User: The target is a periplasmic heavy metal sensor from Gammaproteobacteria, possibly just one domain of it: MLYEKILIALASLSISSFAIANYEESFFSSEKLEKKISRMEHILDLNYDQKTNIKEIFDASTKEIKENFNELMIIKKKMMNLNPNNIDYDSEIKSLSLVLGKHISEQAIIHGSLRKLIFNELTEDQRELMNKRFDERDQRSIKRKLRKKVSNLNKNRDRKF

The starting design is a 63-residue minibinder: MLEELEKVFDELEDDASDGGREFLKEFREKSKKELKKNPTPETLEFLATIARHGAEVLNILPF

A model of the two together, with the target as the first chain:
Amino acid sequence: MLYEKILIALASLSISSFAIANYEESFFSSEKLEKKISRMEHILDLNYDQKTNIKEIFDASTKEIKENFNELMIIKKKMMNLNPNNIDYDSEIKSLSLVLGKHISEQAIIHGSLRKLIFNELTEDQRELMNKRFDERDQRSIKRKLRKKVSNLNKNRDRKF
Amino acid sequence: MLEELEKVFDELEDDASDGGREFLKEFREKSKKELKKNPTPETLEFLATIARHGAEVLNILPF
Repeated sequence: MLYEKILIALASLSISSFAIANYEESFFSSEKLEKKISRMEHILDLNYDQKTNIKEIFDASTKEIKENFNELMIIKKKMMNLNPNNIDYDSEIKSLSLVLGKHISEQAIIHGSLRKLIFNELTEDQRELMNKRFDERDQRSIKRKLRKKVSNLNKNRDRKF
Repeated sequence: MLEELEKVFDELEDDASDGGREFLKEFREKSKKELKKNPTPETLEFLATIARHGAEVLNILPF
């Protein structure tokens, strides 16, 4: 009942409806989940039981993530709608900020739990492959940021002309 | 405002996993259309919040 009312309230707002629909389409669609699991299977050499269990973990975790994010968006909207001239403004901002903080904390816990559940399904060798993949992502990020820094220096040099 | 939105996506793509990068490329174009349709700071904030959240979720794993 409350969850349904929260979803209906979000859907009744043009921006909120757009945001929810695109959020679900962009990374929680069946197609996107299958692609992610297929990449994991290929890179980690998952067996059938591991693949099945990981899909179940993702399905349960994505439900929690979506529910927590919907609550977070409702709180952010309420905070934006508060009138600073209202005598209760400071107390309402404080109250909503505590609820927002709770949802941010819960989101971090859900993300950490998902990562742990996935690691628990893996063998030690698969966990090392996973960690290597994290390192490769970090190296890509470092290289991209360095290329941007060089590009900005070249632009500054050109402007001096 | 559109320049500010583009900056958010550019920064997120630097740290994105493969899945995060795919999401950000797709959501960037949809977000630009929505911001042009509703060019308010509130629209920008909601779109940026979703982009950051989606990238964060997809970056939980390195795929």

How does it sit?

Reply: All structures and binding effects here are computed, not measured. The binder has three helices. The first offers acidic side chains to target Lys145 and Lys148, and the second lies along the target stretch from Phe18 to Arg39. The third covers target Tyr23, Phe69 and Met73, and the binder's tail tucks against target Met40, Ile118 and Met130.

User: The first trial is G19V, in the binder's second helix, where the glycine only grazes target Arg39. What happens?

Reply: The design is about as likely to bind, by the model. Valine rests against target Lys36 and Arg39, but such flexible, charged neighbors probably offer little reward. The starting design remains the parent.

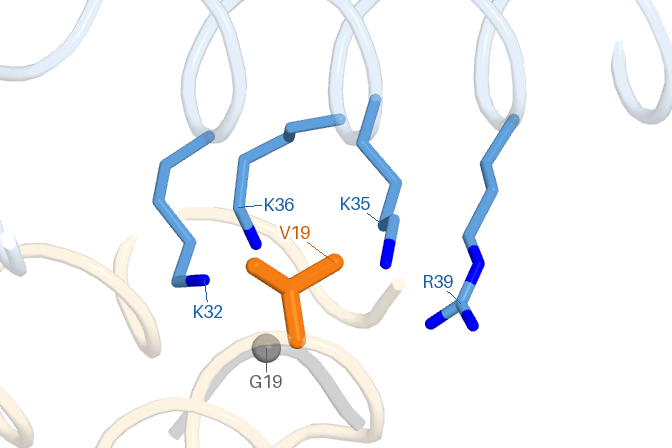
G19V near target Lys36 and Arg39, with the old side chain gray, the new one orange and target residues blue. These views use one predicted model apiece and draw its polar contacts as dashes; the text goes by what most predictions agree on, which may be fewer bonds.

User: What about F46M/I50M, in the third helix? Phe46 touches target Ile15, Met73, Lys77 and Met80, while Ile50 touches target Ala19, Tyr23 and Phe69.

Reply: The predicted effect is positive, and this becomes the parent. Met46 keeps those partners except Lys77. Met50 leaves Ala19 and adds target Ile20 and Met73. Flexible, unbranched methionines may fit this hydrophobic surface more closely, though neither change can be credited alone.

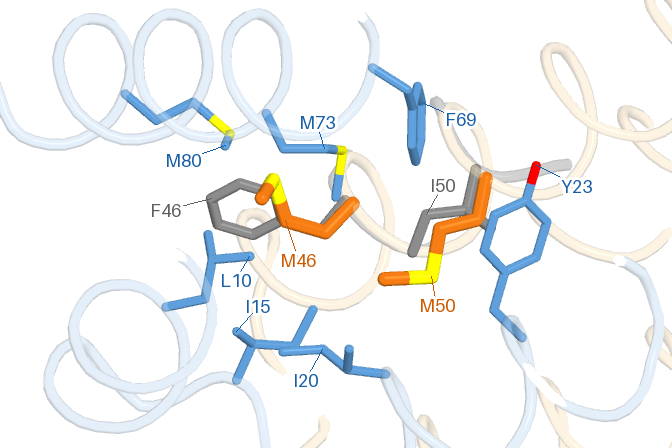
F46M/I50M among target Ile15, Ile20, Tyr23, Phe69, Met73 and Met80.

User: And G19S, at the glycine that skims target Arg39?

Reply: It is level with the parent by the score and is set aside. Serine hydrogen-bonds to that arginine, perhaps merely replacing a bond to water.

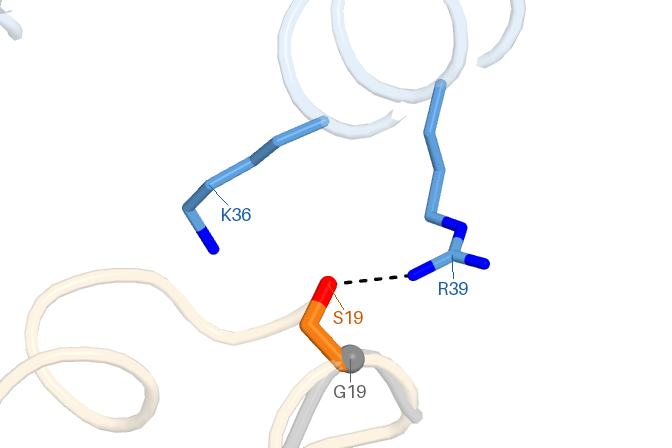
G19S beside target Lys36 and Arg39.

User: Glu22, in the second helix, forms salt bridges with target Lys35 and Arg39. How does E22V do?

Reply: The predicted effect is neutral, so the parent stays. Valine has no lasting target contact, but binder Asp18 now pairs with target Arg39, which may compensate.

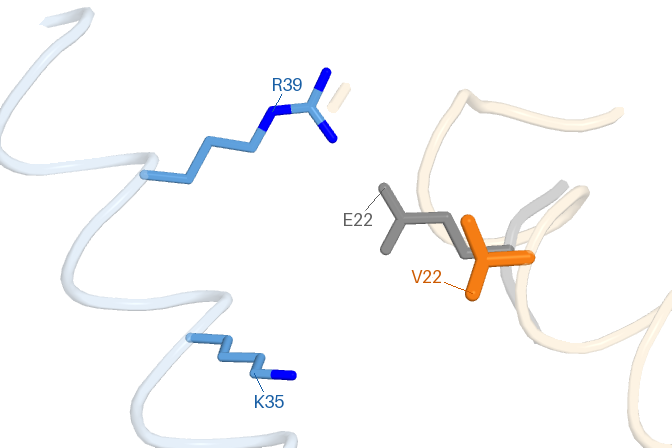
E22V with target Lys35 and Arg39.

User: Next is D14Y, in the first helix. Asp14 lies against target Lys145, forms a salt bridge with Lys148, and has backbone-mediated hydrogen bonds to Ser141 and Arg144.

Reply: By the model, binding is no more or less likely, and Asp14 stays. Tyrosine keeps the bond to target Ser141 and leans on Arg144 and Lys145, possibly making up for the lost salt bridge.

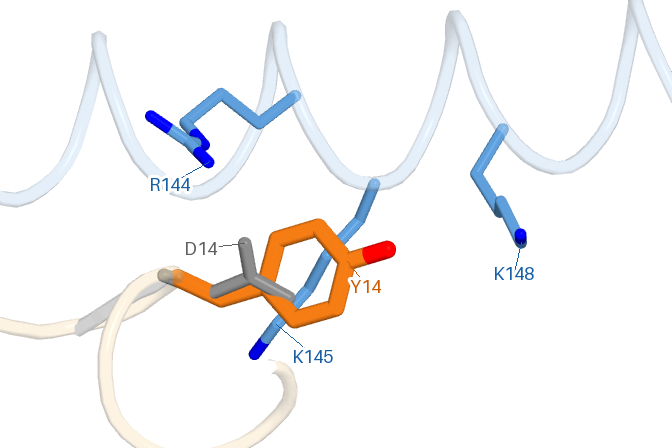
D14Y near target Arg144, Lys145 and Lys148.

User: In the tail, Leu61 nestles among target Met40, Phe58, Ile118 and Met130, with a backbone bond to Arg137. What does L61V do?

Reply: The two designs are comparable by the score, and leucine is kept. The shorter valine reaches only target Met40 and Met130. The contacts don't explain why that loss is tolerated.

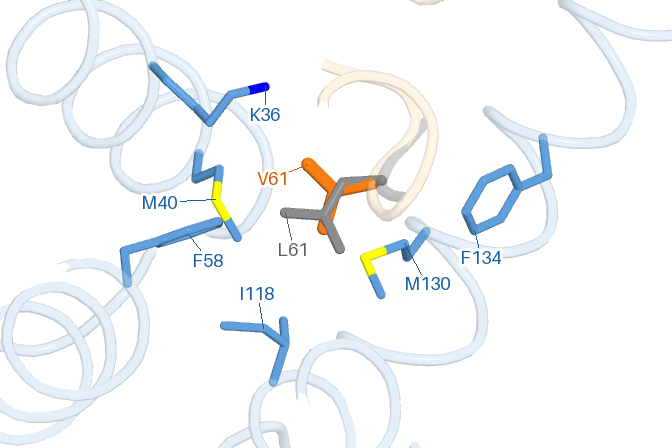
L61V among target Met40, Phe58, Ile118 and Met130.

User: Thr49, in the third helix, touches target Phe69, Met73 and Lys76, hydrogen-bonding to the lysine. What about T49Y?

Reply: Little changes in the prediction, and the parent stands. Tyrosine meets the same residues without the hydrogen bond, so its extra bulk seems to find nothing new to grip.

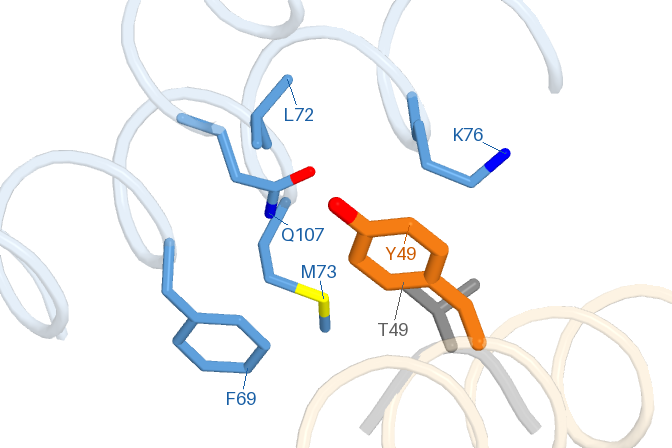
T49Y against target Phe69, Met73 and Lys76.

User: Leu58, late in that helix, rests on target Phe27 and Lys36. How does L58V fare?

Reply: It is about as likely to bind as the parent, by the model, and is not adopted. Valine still touches target Phe27 and makes a backbone hydrogen bond with Lys36, suggesting leucine's full length is unnecessary.

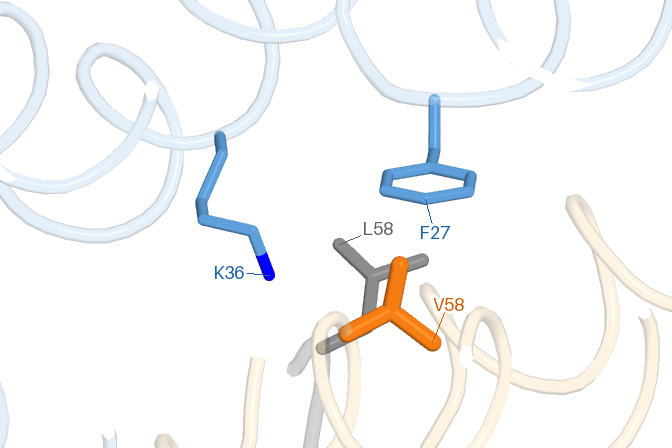
L58V beside target Phe27 and Lys36.

User: K30E reverses a charge in the second helix, where Lys30 touches target Asn22 and hydrogen-bonds to Ser26. Does that matter?

Reply: The predicted effect is negligible, so lysine remains. Glutamate hydrogen-bonds to target Asn22 instead, and these uncharged polar partners can probably accommodate either charge.

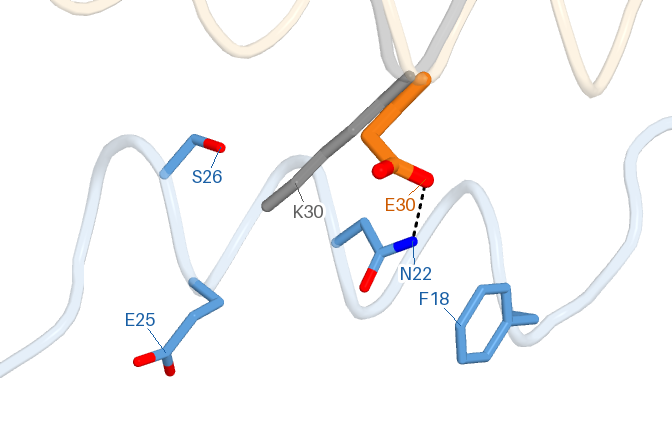
K30E near target Asn22, Glu25 and Ser26.

User: What about D10F/D15P, in the first helix? Asp10 hardly reaches target Lys148, while Asp15 hydrogen-bonds to target Ser141 and pairs with Lys145.

Reply: The pair ties with the parent by the score and is dropped. Phe10 lies on target Lys148, and Pro15 makes a backbone bond with target Arg140. Binder Asp14 loses several contacts, so gains and losses may cancel.

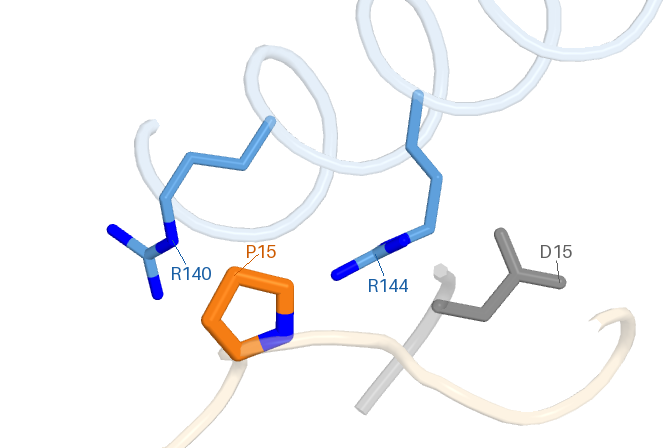
D15P near target Arg140 and Arg144, with the old binder laid onto the new pose.

User: In the same helix, Glu13 just brushes target Arg144. What comes of E13R?

Reply: The model finds binding about equally likely, and the parent is unchanged. The new arginine also scarcely meets the target, probably staying too distant for its charge to matter.

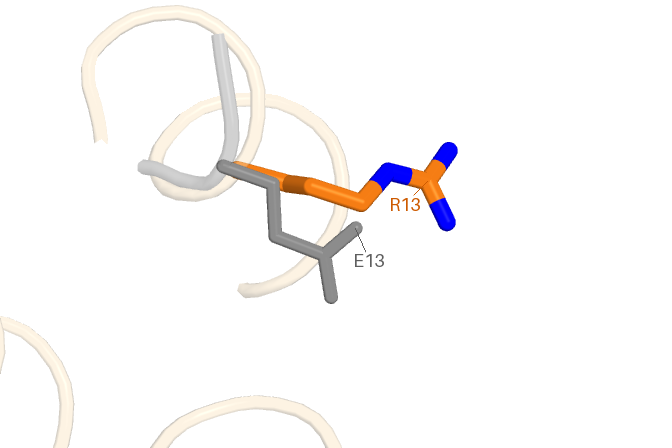
E13R, with no target residue close enough to be drawn.

User: How about L58S, at the leucine lying on target Phe27 and Lys36?

Reply: This design is superior by the score and becomes the parent. Serine makes only glancing contact with either residue, while binder Asn59 gains a hydrogen bond to target Arg137. A small polar side chain may let the helix end settle in a way leucine and valine do not. That is tentative, since the same bond appeared with G19S without benefit.

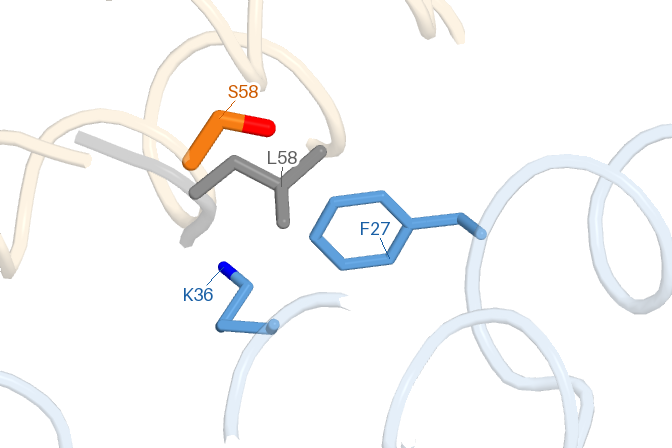
L58S with target Phe27 and Lys36.

User: R21S/E34I alters the second helix. Arg21 sits against the like-charged target Arg144, and Glu34 has little contact with target Phe18 and Ala19. What follows?

Reply: Together their predicted effect is neutral, and neither is kept. Ser21 lets go of the target, while Ile34 settles on target Phe18, Ala19 and Asn22. Losses elsewhere, including binder Met50's contact with target Met73, may offset this.

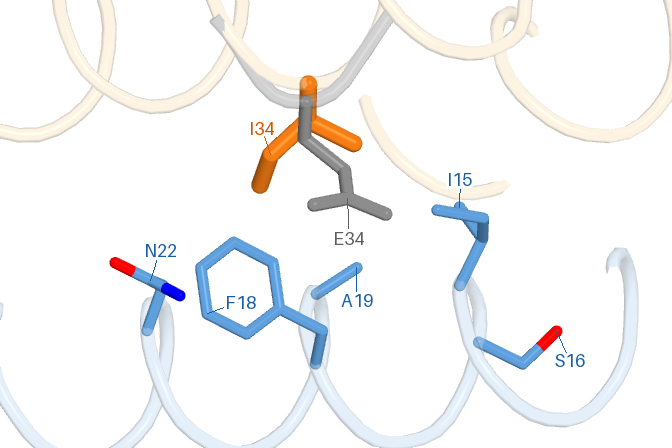
E34I near target Phe18, Ala19 and Asn22.

User: What does G19S do in this parent, where the glycine still only skims target Arg39?

Reply: Again the score shows no real difference, and glycine stays. This time serine merely grazes target Lys36 and Arg39, so its earlier hydrogen bond looks incidental.

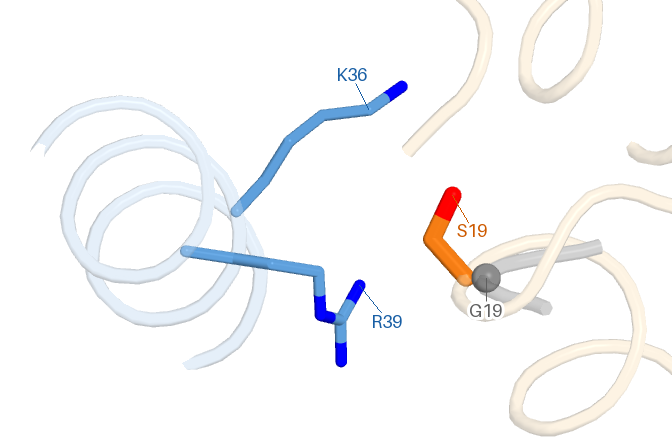
G19S near target Lys36 and Arg39.

User: Glu13 now has a backbone hydrogen bond with target Arg144. And E13D?

Reply: It is just about as likely to bind, by the model, so the parent holds. Aspartate preserves the bond, as expected if side-chain length matters little here.

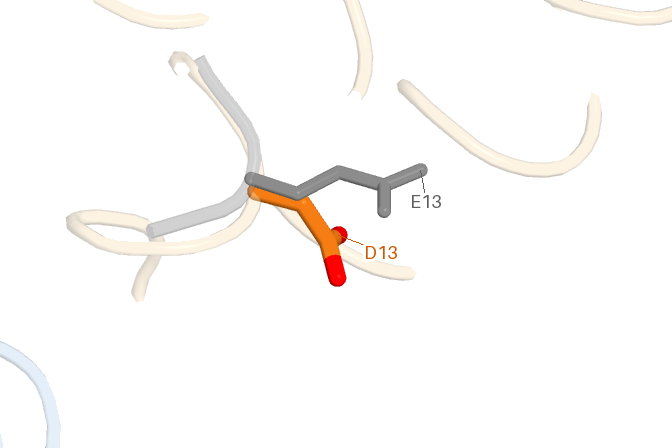
E13D, shown without target residues because none is near enough.

User: Phe23, in the second helix, lies against target Tyr23, Ser26 and Phe27. What does F23N do?

Reply: The design is more likely to bind, by the model, and takes over as parent. Asparagine keeps target Ser26 and Phe27, trading Tyr23 for Lys32. Binder Leu24 now reaches target Phe27, and binder Ser17 hydrogen-bonds to target Arg137. Removing the ring may let the helix sit closer, with asparagine suiting the partly polar surroundings.

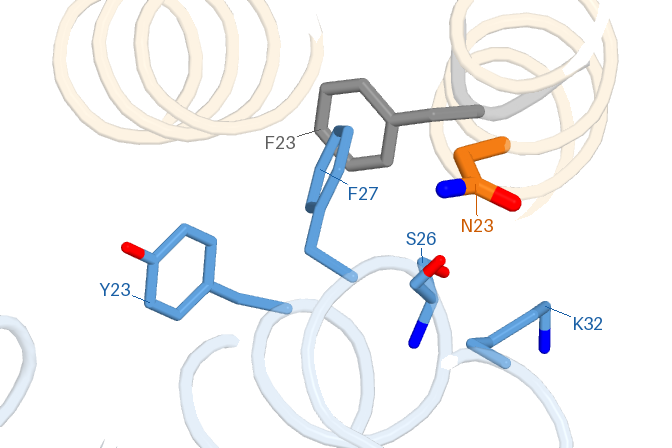
F23N among target Tyr23, Ser26, Phe27 and Lys32.

User: What about D14R/F63I? Asp14 touches target Arg144 and pairs with Lys148. Phe63, ending the tail, contacts target Met40, Ile43, Leu44, Met130 and Arg133, with a backbone bond to Lys36.

Reply: Overall the predicted effect is neutral, and the parent is retained. Ile63 keeps all those partners and adds target Arg39. Arg14 loses the salt bridge and sits near the like-charged target Arg144, while binder Asp15 switches to pairing with that arginine, perhaps softening the repulsion.

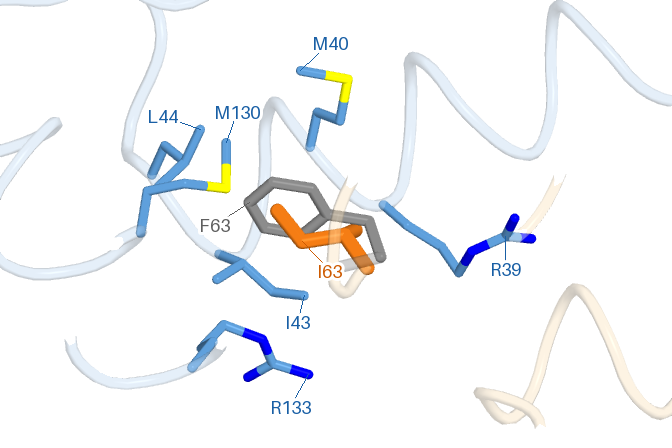
F63I among target Met40, Ile43, Leu44, Met130 and Arg133.

User: Which design is best overall?

Reply: The one carrying F23N/F46M/I50M/L58S, which is far superior to the start by the score and has a confidently predicted interface: MLEELEKVFDELEDDASDGGRENLKEFREKSKKELKKNPTPETLEMLATMARHGAEVSNILPF

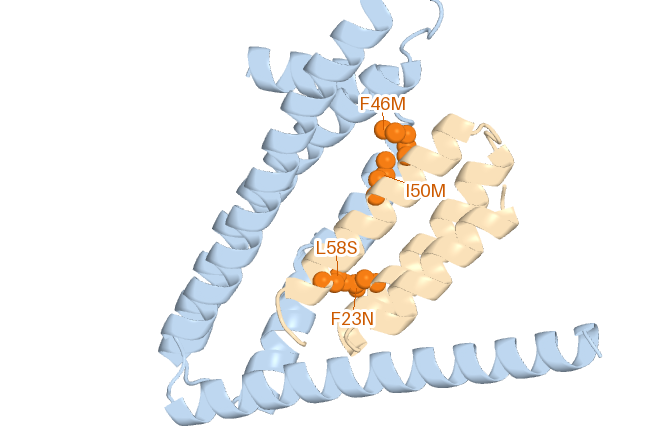
The final complex, with the target pale blue, the binder pale orange and side chains that differ from the start as orange spheres.

User: So what does this target want from a binder?

Reply: The predictions favor hydrophobic side chains on two patches. Binder positions 46 and 50 do well as a methionine pair over target Tyr23, Phe69, Met73 and Met80. Binder Ile60, Leu61, Pro62 and Phe63 cover the patch around target Met40, Leu114, Ile118 and Met130. Valine at 61 is tolerated, as is isoleucine at 63 alongside D14R, while 60 and 62 are untested.

Around target Phe27, the predictions favor smaller polar residues, asparagine at binder position 23 and serine at 58, so the bulky originals are best avoided there. Acidic binder residues 14, 15 and 18 complement the target's basic stretch from Arg140 to Lys148, though the salt bridges tested seem individually dispensable. Avoid counting on extra contacts alone: added bulk at binder positions 19 and 49, like charge reversal at 13 and 30, brings no predicted gain.